The target is a DUF3221 domain-containing protein from Pontibacter sp. SGAir0037.

Target sequence: MFSACSGENTNNRIPDTQPDIQGPISKLKRTAAKNGKSVATILVETVGGIESNYPKATITVDEKTIIQDQEGTILKPTHLREGLTAEVWFDEPVLESLPVQAHAAAVRITVE

Starting minibinder sequence: PSEAAQLREFLELYRDALPEEDAEALAEAARRHPTQEGVLAFIRRRGYESLAEEAADHWREYRRNPARFRRYFRPRRR

Modelled complex:
Amino acid sequence: MFSACSGENTNNRIPDTQPDIQGPISKLKRTAAKNGKSVATILVETVGGIESNYPKATITVDEKTIIQDQEGTILKPTHLREGLTAEVWFDEPVLESLPVQAHAAAVRITVE
Amino acid sequence: PSEAAQLREFLELYRDALPEEDAEALAEAARRHPTQEGVLAFIRRRGYESLAEEAADHWREYRRNPARFRRYFRPRRR
């Protein structure tokens, strides 16, 4: 049951399902990468009129996360910025706080 | 534009997307070294191996398509 080491992000495709949340990145925080890979924590808030399971989520995005733009270009957490529209797919587990806390399996951003 | 001018623009754009500690490390390296290899070697010696790897990848991204890079590494106005 606790075989947590297999199957993580084994392809580079964004899921075809509805994202768990989508909306603008309203806040972004980065961890210094001296001896580790880049990690971003983003706050995403659902825009009114968009179907979403969560109104607001604090999401960890790291090197395990599949990140793409709308053209399918593979990106890194360093490409994330406040103000971009993000679609985020969570993996397990999700902490049901206010806002929820989740790790991103995948993110798609729109850059205008 | 010259490679030196491109490096300068790249570092200005990229540093704005980094935590303050990482941005300061990169700024110090840029003051001491005029080339991308010198900058990366300097921060590696200071323990910033992951930063150096990501900076090298993003430098290649910038070189391939600077206009596209500017779209991602330029803050969006609200």

Every structure and every shift in binding described here is a computed prediction, not a measurement.

Once His58Phe is introduced, the predicted interaction between binder and target weakens. In the parent sequence, meaning the best design so far, His58 sits on the binder's fourth helix, resting against target Lys76 and hydrogen bonding to target Thr78. The variant has no reliable docked structure. Phenylalanine keeps a flat ring but has no polar side-chain atoms, so the missing hydrogen bond is a likely cause.

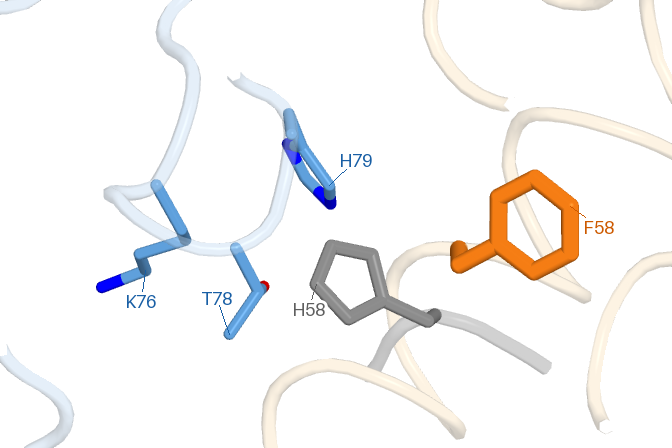
His58Phe near target Lys76, Thr78 and His79, with the old side chain gray, the new one orange and target residues blue. Throughout, dashed lines are the polar contacts of just the one model drawn; some don't hold up in repeat predictions, and the text doesn't count them.

Tyr72Gly pushes predicted binding sharply downward. Tyr72, on the binder's fifth helix, hydrogen bonds to target Asp69 and lies against that residue as well as Leu75, His79 and Val111. With glycine, the binder cannot be placed with confidence. Tyrosine suits this mixed patch because it offers both a broad ring and a hydroxyl. Glycine removes both and may also loosen the helix.

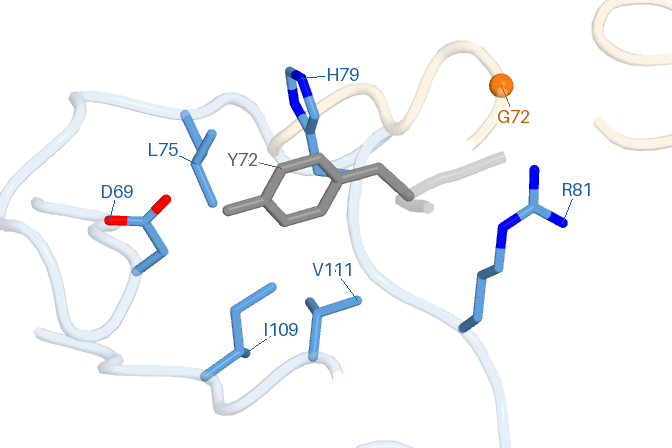
Tyr72Gly laid onto the parent's pose, with target Asp69, Leu75, His79 and Val111.

The Ala17Glu variant, set against the parent sequence, is predicted to be a much weaker binder. Ala17, on the binder's first helix, hydrogen bonds through its backbone to target Arg30. Glutamate might look like a natural partner for arginine, yet no trustworthy complex emerges. There may be too little room here for a long, charged side chain.

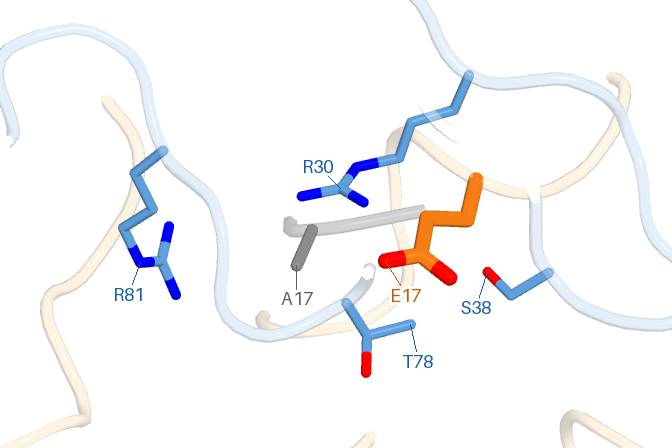
Ala17Glu laid onto the parent's pose, with target Arg30, Ser38, Thr78 and Arg81.

For Pro19Lys, the predicted direction of binding is steeply downward. Pro19 lies in the loop after the binder's first helix and nestles against target Arg30 and Ala32, whereas the variant's placement is uncertain. Proline probably supplies both a compact nonpolar surface and a stiff backbone. Lysine gives these up and brings positive charge toward an arginine.

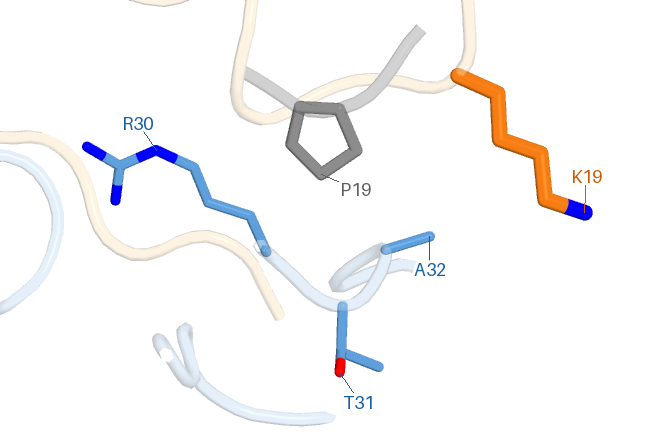
Pro19Lys laid onto the parent's pose, with target Arg30, Thr31 and Ala32.

In the calculations, Phe73Leu is predicted to weaken binding. Phe73, on the binder's fifth helix, covers target Thr78 and His79. Leucine is also hydrophobic, but it yields no dependable binding geometry. This suggests that shape matters too, with a flat ring fitting the surface better than a branched side chain.

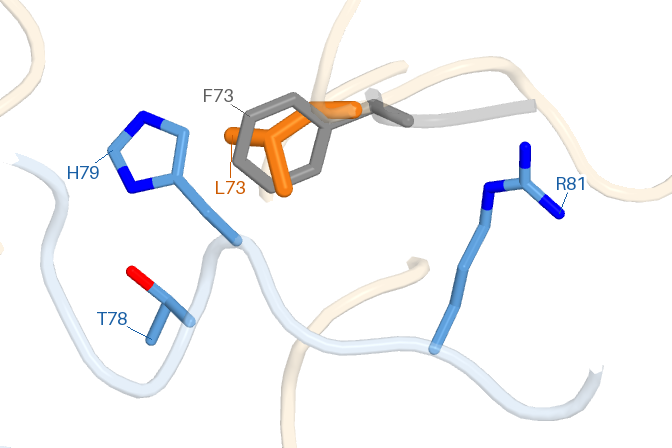
Phe73Leu beside target Thr78, His79 and Arg81.

The Phe73Val variant is predicted to bind the target far worse. Again the model cannot settle where the binder sits. Valine is shorter than leucine and less comfortable in a helix, so it plausibly replaces even less of the ring's contact with target Thr78 and His79.

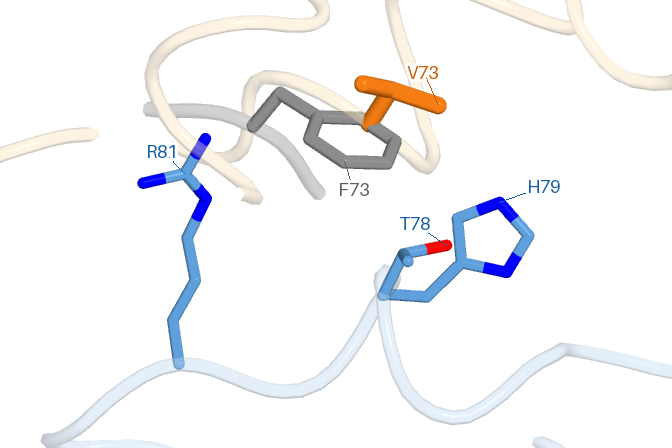
Phe73Val beside target Thr78, His79 and Arg81.

With Arg74Asp in place, the predicted interaction strengthens. This residue lies in the loop after the binder's fifth helix and only grazes target Arg81, both before and after the change. No new contact explains the gain, although replacing a positive charge with a negative one near an arginine could ease repulsion. Arg74Asp is carried forward into the parent sequence.

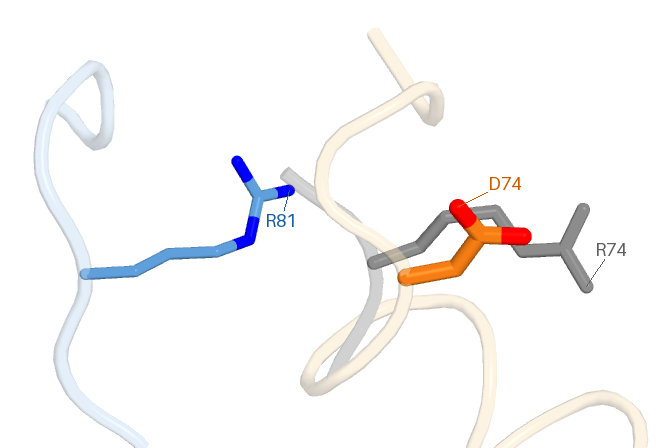
Arg74Asp near target Arg81.

His58Asn drives predicted binding far down. In the current parent, binder His58 both hydrogen bonds to target Thr78 and presses against it, while the variant has no credible docked arrangement. Asparagine can form hydrogen bonds but lacks a ring, and phenylalanine offered the reverse. Together, the two results suggest that this site needs histidine's combination of shape and polarity.

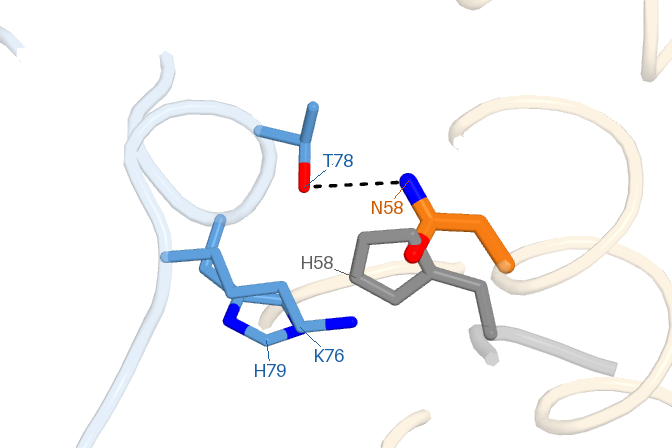
His58Asn beside target Lys76, Thr78 and His79.

Compared with the parent sequence, the Leu51Trp variant is a weaker binder in the prediction. Leu51, on the binder's fourth helix, just brushes target Ala33 and Lys34, and tryptophan makes equally faint contact with target Ala32 and Gly36. The backbone hydrogen bond to target Arg30 passes from binder Ala17 to Asp16, while binder Tyr48 and Ser50 lose their packing against target Lys34 and Asn35, respectively. The extra bulk seems to disturb its neighbors without gaining a hold of its own.

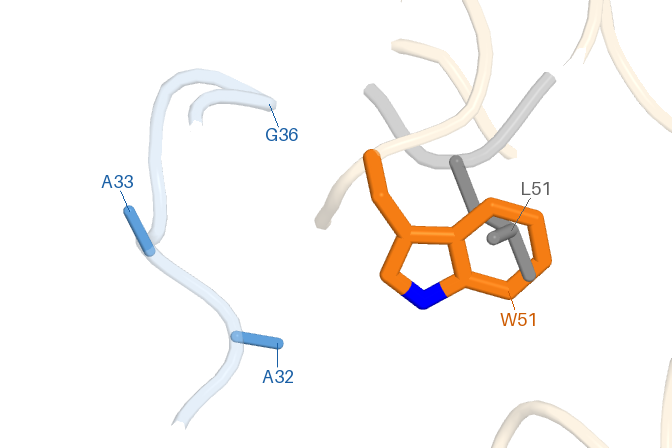
Leu51Trp near target Ala32, Ala33 and Gly36.

For Ser50Gly, the computed effect on binding is downward. Ser50, on the binder's fourth helix, makes a backbone-to-backbone hydrogen bond with target Lys34 and leans on target Asn35 and Gly36. Glycine only skims target Gly36 and Lys37, and the binder shifts position. Binder Tyr14 and Ala17 now touch target Arg30, with Ala17 also reaching Thr31, but Ala17 loses its hydrogen bond and binder Pro19 leaves target Arg30 and Ala32. In this parent, serine appears to help hold the binder in place.

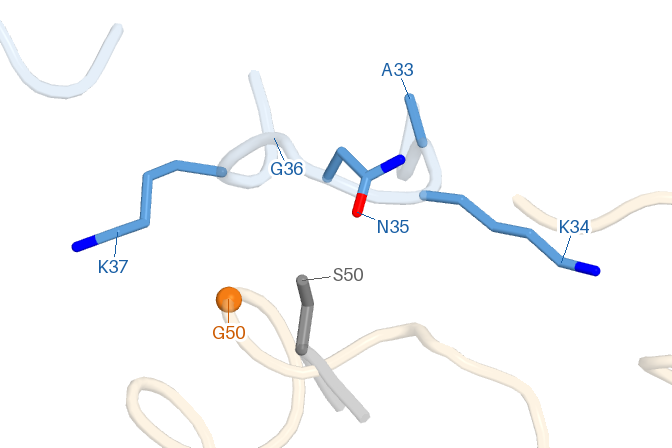
Ser50Gly beside the target loop from Ala33 to Lys37.

Pro19Lys, now combined with Asp74, is predicted to weaken binding greatly. Binder Pro19 lies across target Arg30, Thr31 and Ala32 in this parent, and lysine once more leaves the complex poorly defined. The distant charge reversal apparently does nothing to relieve the need for proline.

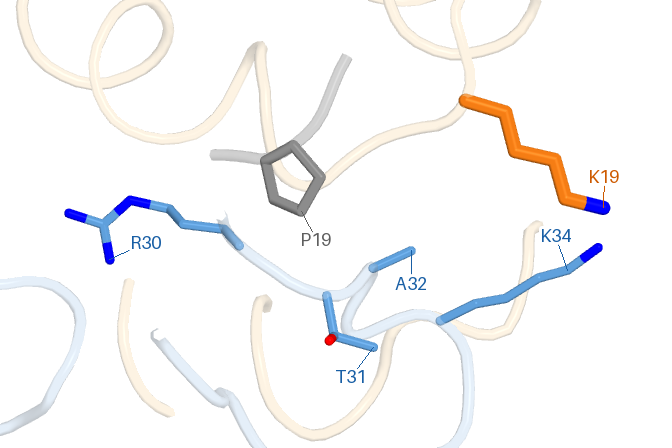
Pro19Lys laid onto the parent's pose, with target Arg30, Thr31, Ala32 and Lys34.

The Phe73His variant is expected to bind the target worse. Histidine keeps phenylalanine's contact with target His79 but loses the one with Thr78, and binder Arg68 comes away from target Thr73. Unlike leucine and valine, it does give a defined complex. A ring therefore seems useful here, with the larger, nonpolar phenylalanine best able to span both target residues.

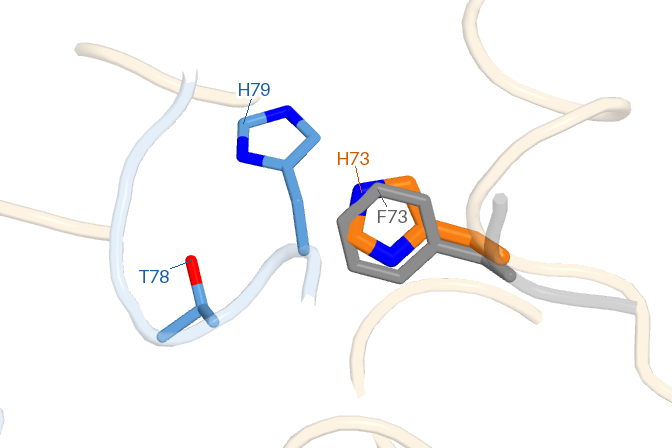
Phe73His beside target Thr78 and His79.

Once Pro19His is introduced, the modelled interaction becomes much weaker. Where binder Pro19 rested on target Arg30, Thr31 and Ala32, histidine gives no convincing fit. It is mostly uncharged, so repulsion alone is unlikely to explain the losses at this position. What lysine and histidine share is greater bulk and the absence of proline's backbone constraint.

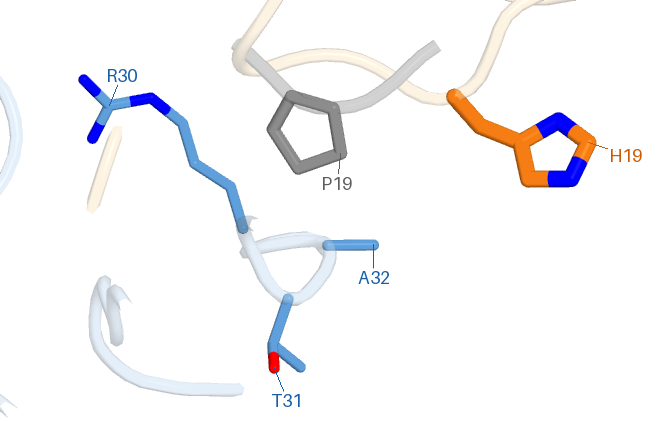
Pro19His laid onto the parent's pose, with target Arg30, Thr31 and Ala32.

Asp22Val pushes predicted binding strongly upward. Asp22, on the binder's second helix, touches target Ala32 and hydrogen bonds to the backbone of Ala33, yet valine makes no lasting target contact. Instead, binder Tyr14 and Glu54 both settle onto target Thr78, and Asp16 takes over from Ala17 in bonding to target Arg30. Binder Pro19 and Tyr48 give up their contacts with target Ala32 and Lys34, respectively. The benefit seems indirect: releasing the aspartate's hold may let the binder sit better around target Thr78. Asp22Val joins Arg74Asp in the parent sequence.

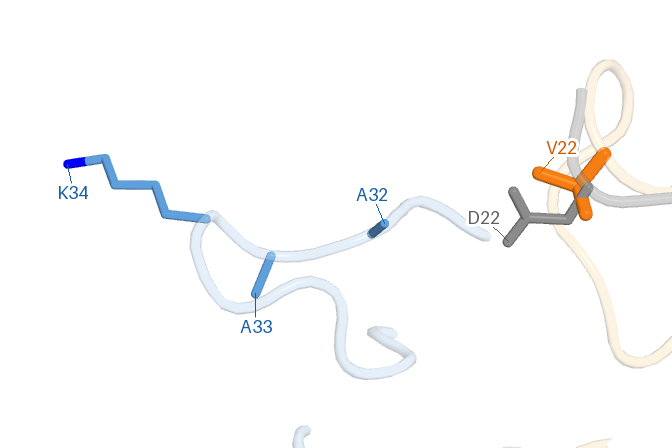
Asp22Val near target Ala32, Ala33 and Lys34.

The Glu54Asp variant, set against this new parent, is predicted to be a weaker binder. Glu54, on the binder's fourth helix, hydrogen bonds to target Ser38 and lies against target Thr78. Aspartate has the same charge but is one carbon shorter, and it trades both contacts for a salt bridge with target Lys76. Reach seems to count for more here than an added charge pair.

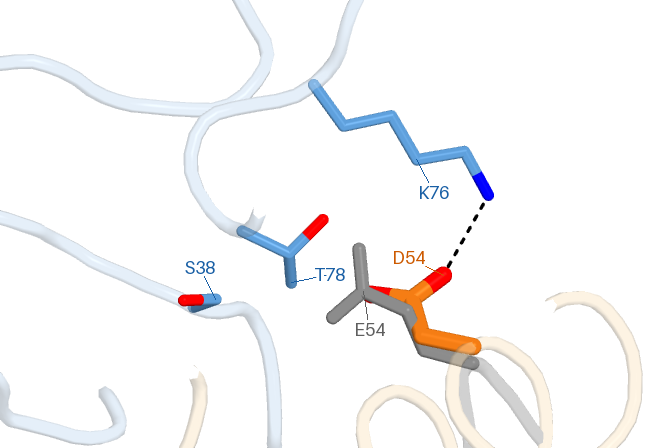
Glu54Asp among target Ser38, Lys76 and Thr78.

With Pro75Arg, the predicted direction is sharply downward. Both residues, in the binder's C-terminal loop, make only glancing contact with target Arg81. Elsewhere, binder Glu61 gains a hydrogen bond to target His79, and binder Arg68 gains a salt bridge to target Asp69 and a hydrogen bond to target Thr73. However, binder Tyr14 and Glu54 both lift off target Thr78. That packing may be worth more than the new polar links, and a looser loop or positive charge near target Arg81 could add to the cost.

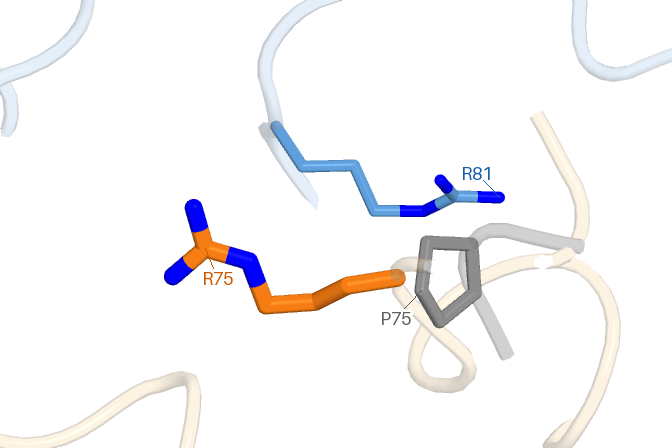
Pro75Arg near target Arg81.

The calculations predict that Glu54Ala weakens binding severely, and they leave the binder's position unresolved. Alanine favors helices, but it cannot make glutamate's hydrogen bond to target Ser38 and offers little surface to target Thr78. Aspartate's smaller loss fits this reading, since it could at least find another polar partner.

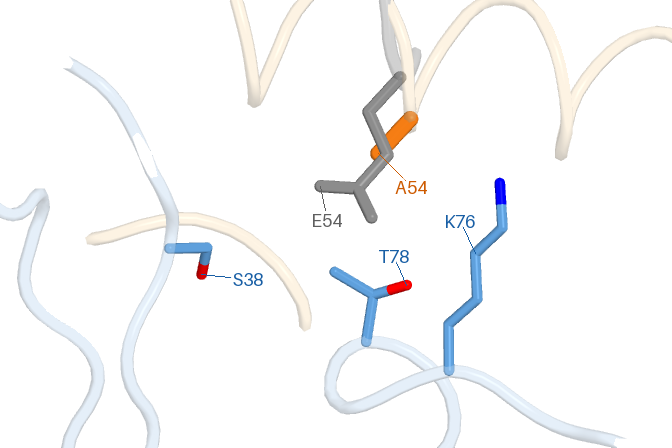
Glu54Ala among target Ser38, Lys76 and Thr78.

The Ser50Gly variant of the current parent is predicted to bind the target better. Here binder Ser50 hydrogen bonds to the backbone of target Asn35 and rests on Gly36, which glycine scarcely touches. In exchange, binder Leu51 packs against target Ala32 and forms a backbone-to-backbone hydrogen bond with target Gly36, while binder Glu54 gains contact with target Lys37. Removing the side chain probably lets this loop approach the helix more closely. The same change lowered predicted binding before Val22 was present, so its value appears to depend on how the binder is already seated. Ser50Gly is carried forward.

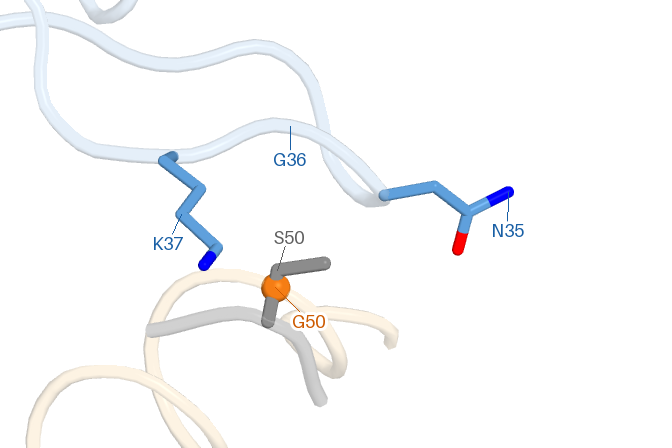
Ser50Gly beside target Asn35, Gly36 and Lys37.

Once Tyr14Gln is introduced, the predicted interaction weakens greatly. Tyr14, on the binder's first helix, rests against target Thr78, whereas glutamine finds no consistent partner. Binder Pro19 also loses target Thr31, and binder Leu51 loses both its bond to target Gly36 and its contact with Ser38. A new hydrogen bond from binder Glu61 to target His79 does not compensate. The aromatic ring seems to brace the interface well beyond its own contact.

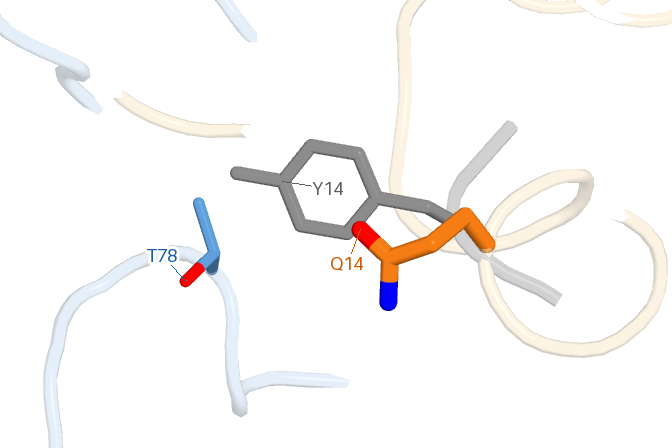
Tyr14Gln near target Thr78.

The best design overall carries Asp22Val/Ser50Gly/Arg74Asp. It has a confidently modelled interface and is predicted to bind far better than the starting design.

Final sequence: PSEAAQLREFLELYRDALPEEVAEALAEAARRHPTQEGVLAFIRRRGYEGLAEEAADHWREYRRNPARFRRYFDPRRR

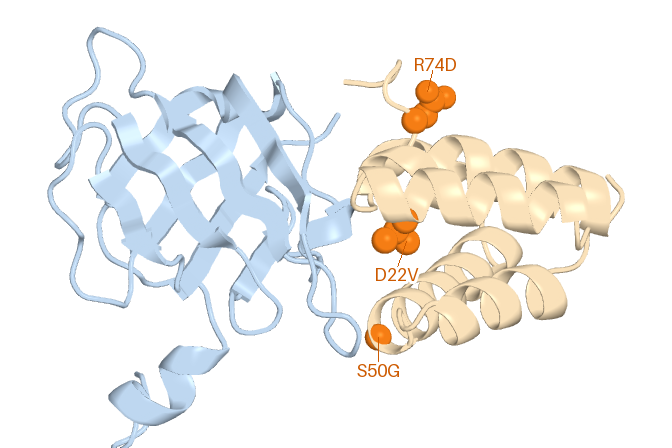
The final complex, with the target pale blue, the binder pale orange and the side chains that differ from the start as orange spheres.

The predictions favor a binder that encloses target Thr78 and His79. That calls for an aromatic ring at binder position 14, a small alanine at 17, histidine's polar ring at 58 and phenylalanine at 73. Tyrosine at 72 extends the patch by covering target Leu75, His79 and Val111 while hydrogen bonding to Asp69.

Along the target stretch from Arg30 to Ser38, the models favor a close fit: proline at binder position 19, leucine rather than tryptophan at 51, and glutamate at 54, long enough to reach target Ser38. Valine is preferred to aspartate at 22, and glycine at 50 helps only in the design that has that valine. Near target Arg81, aspartate at binder position 74 and proline at 75 both do better than arginine. Salt bridges from binder Asp57 to target Lys76 and from binder Arg71 to target Glu71 are also present, although no variant tests them.

The predictions argue against removing the interface rings, enlarging binder positions 17 or 19, shortening position 54, and trading packing around target Thr78 for extra polar contacts elsewhere.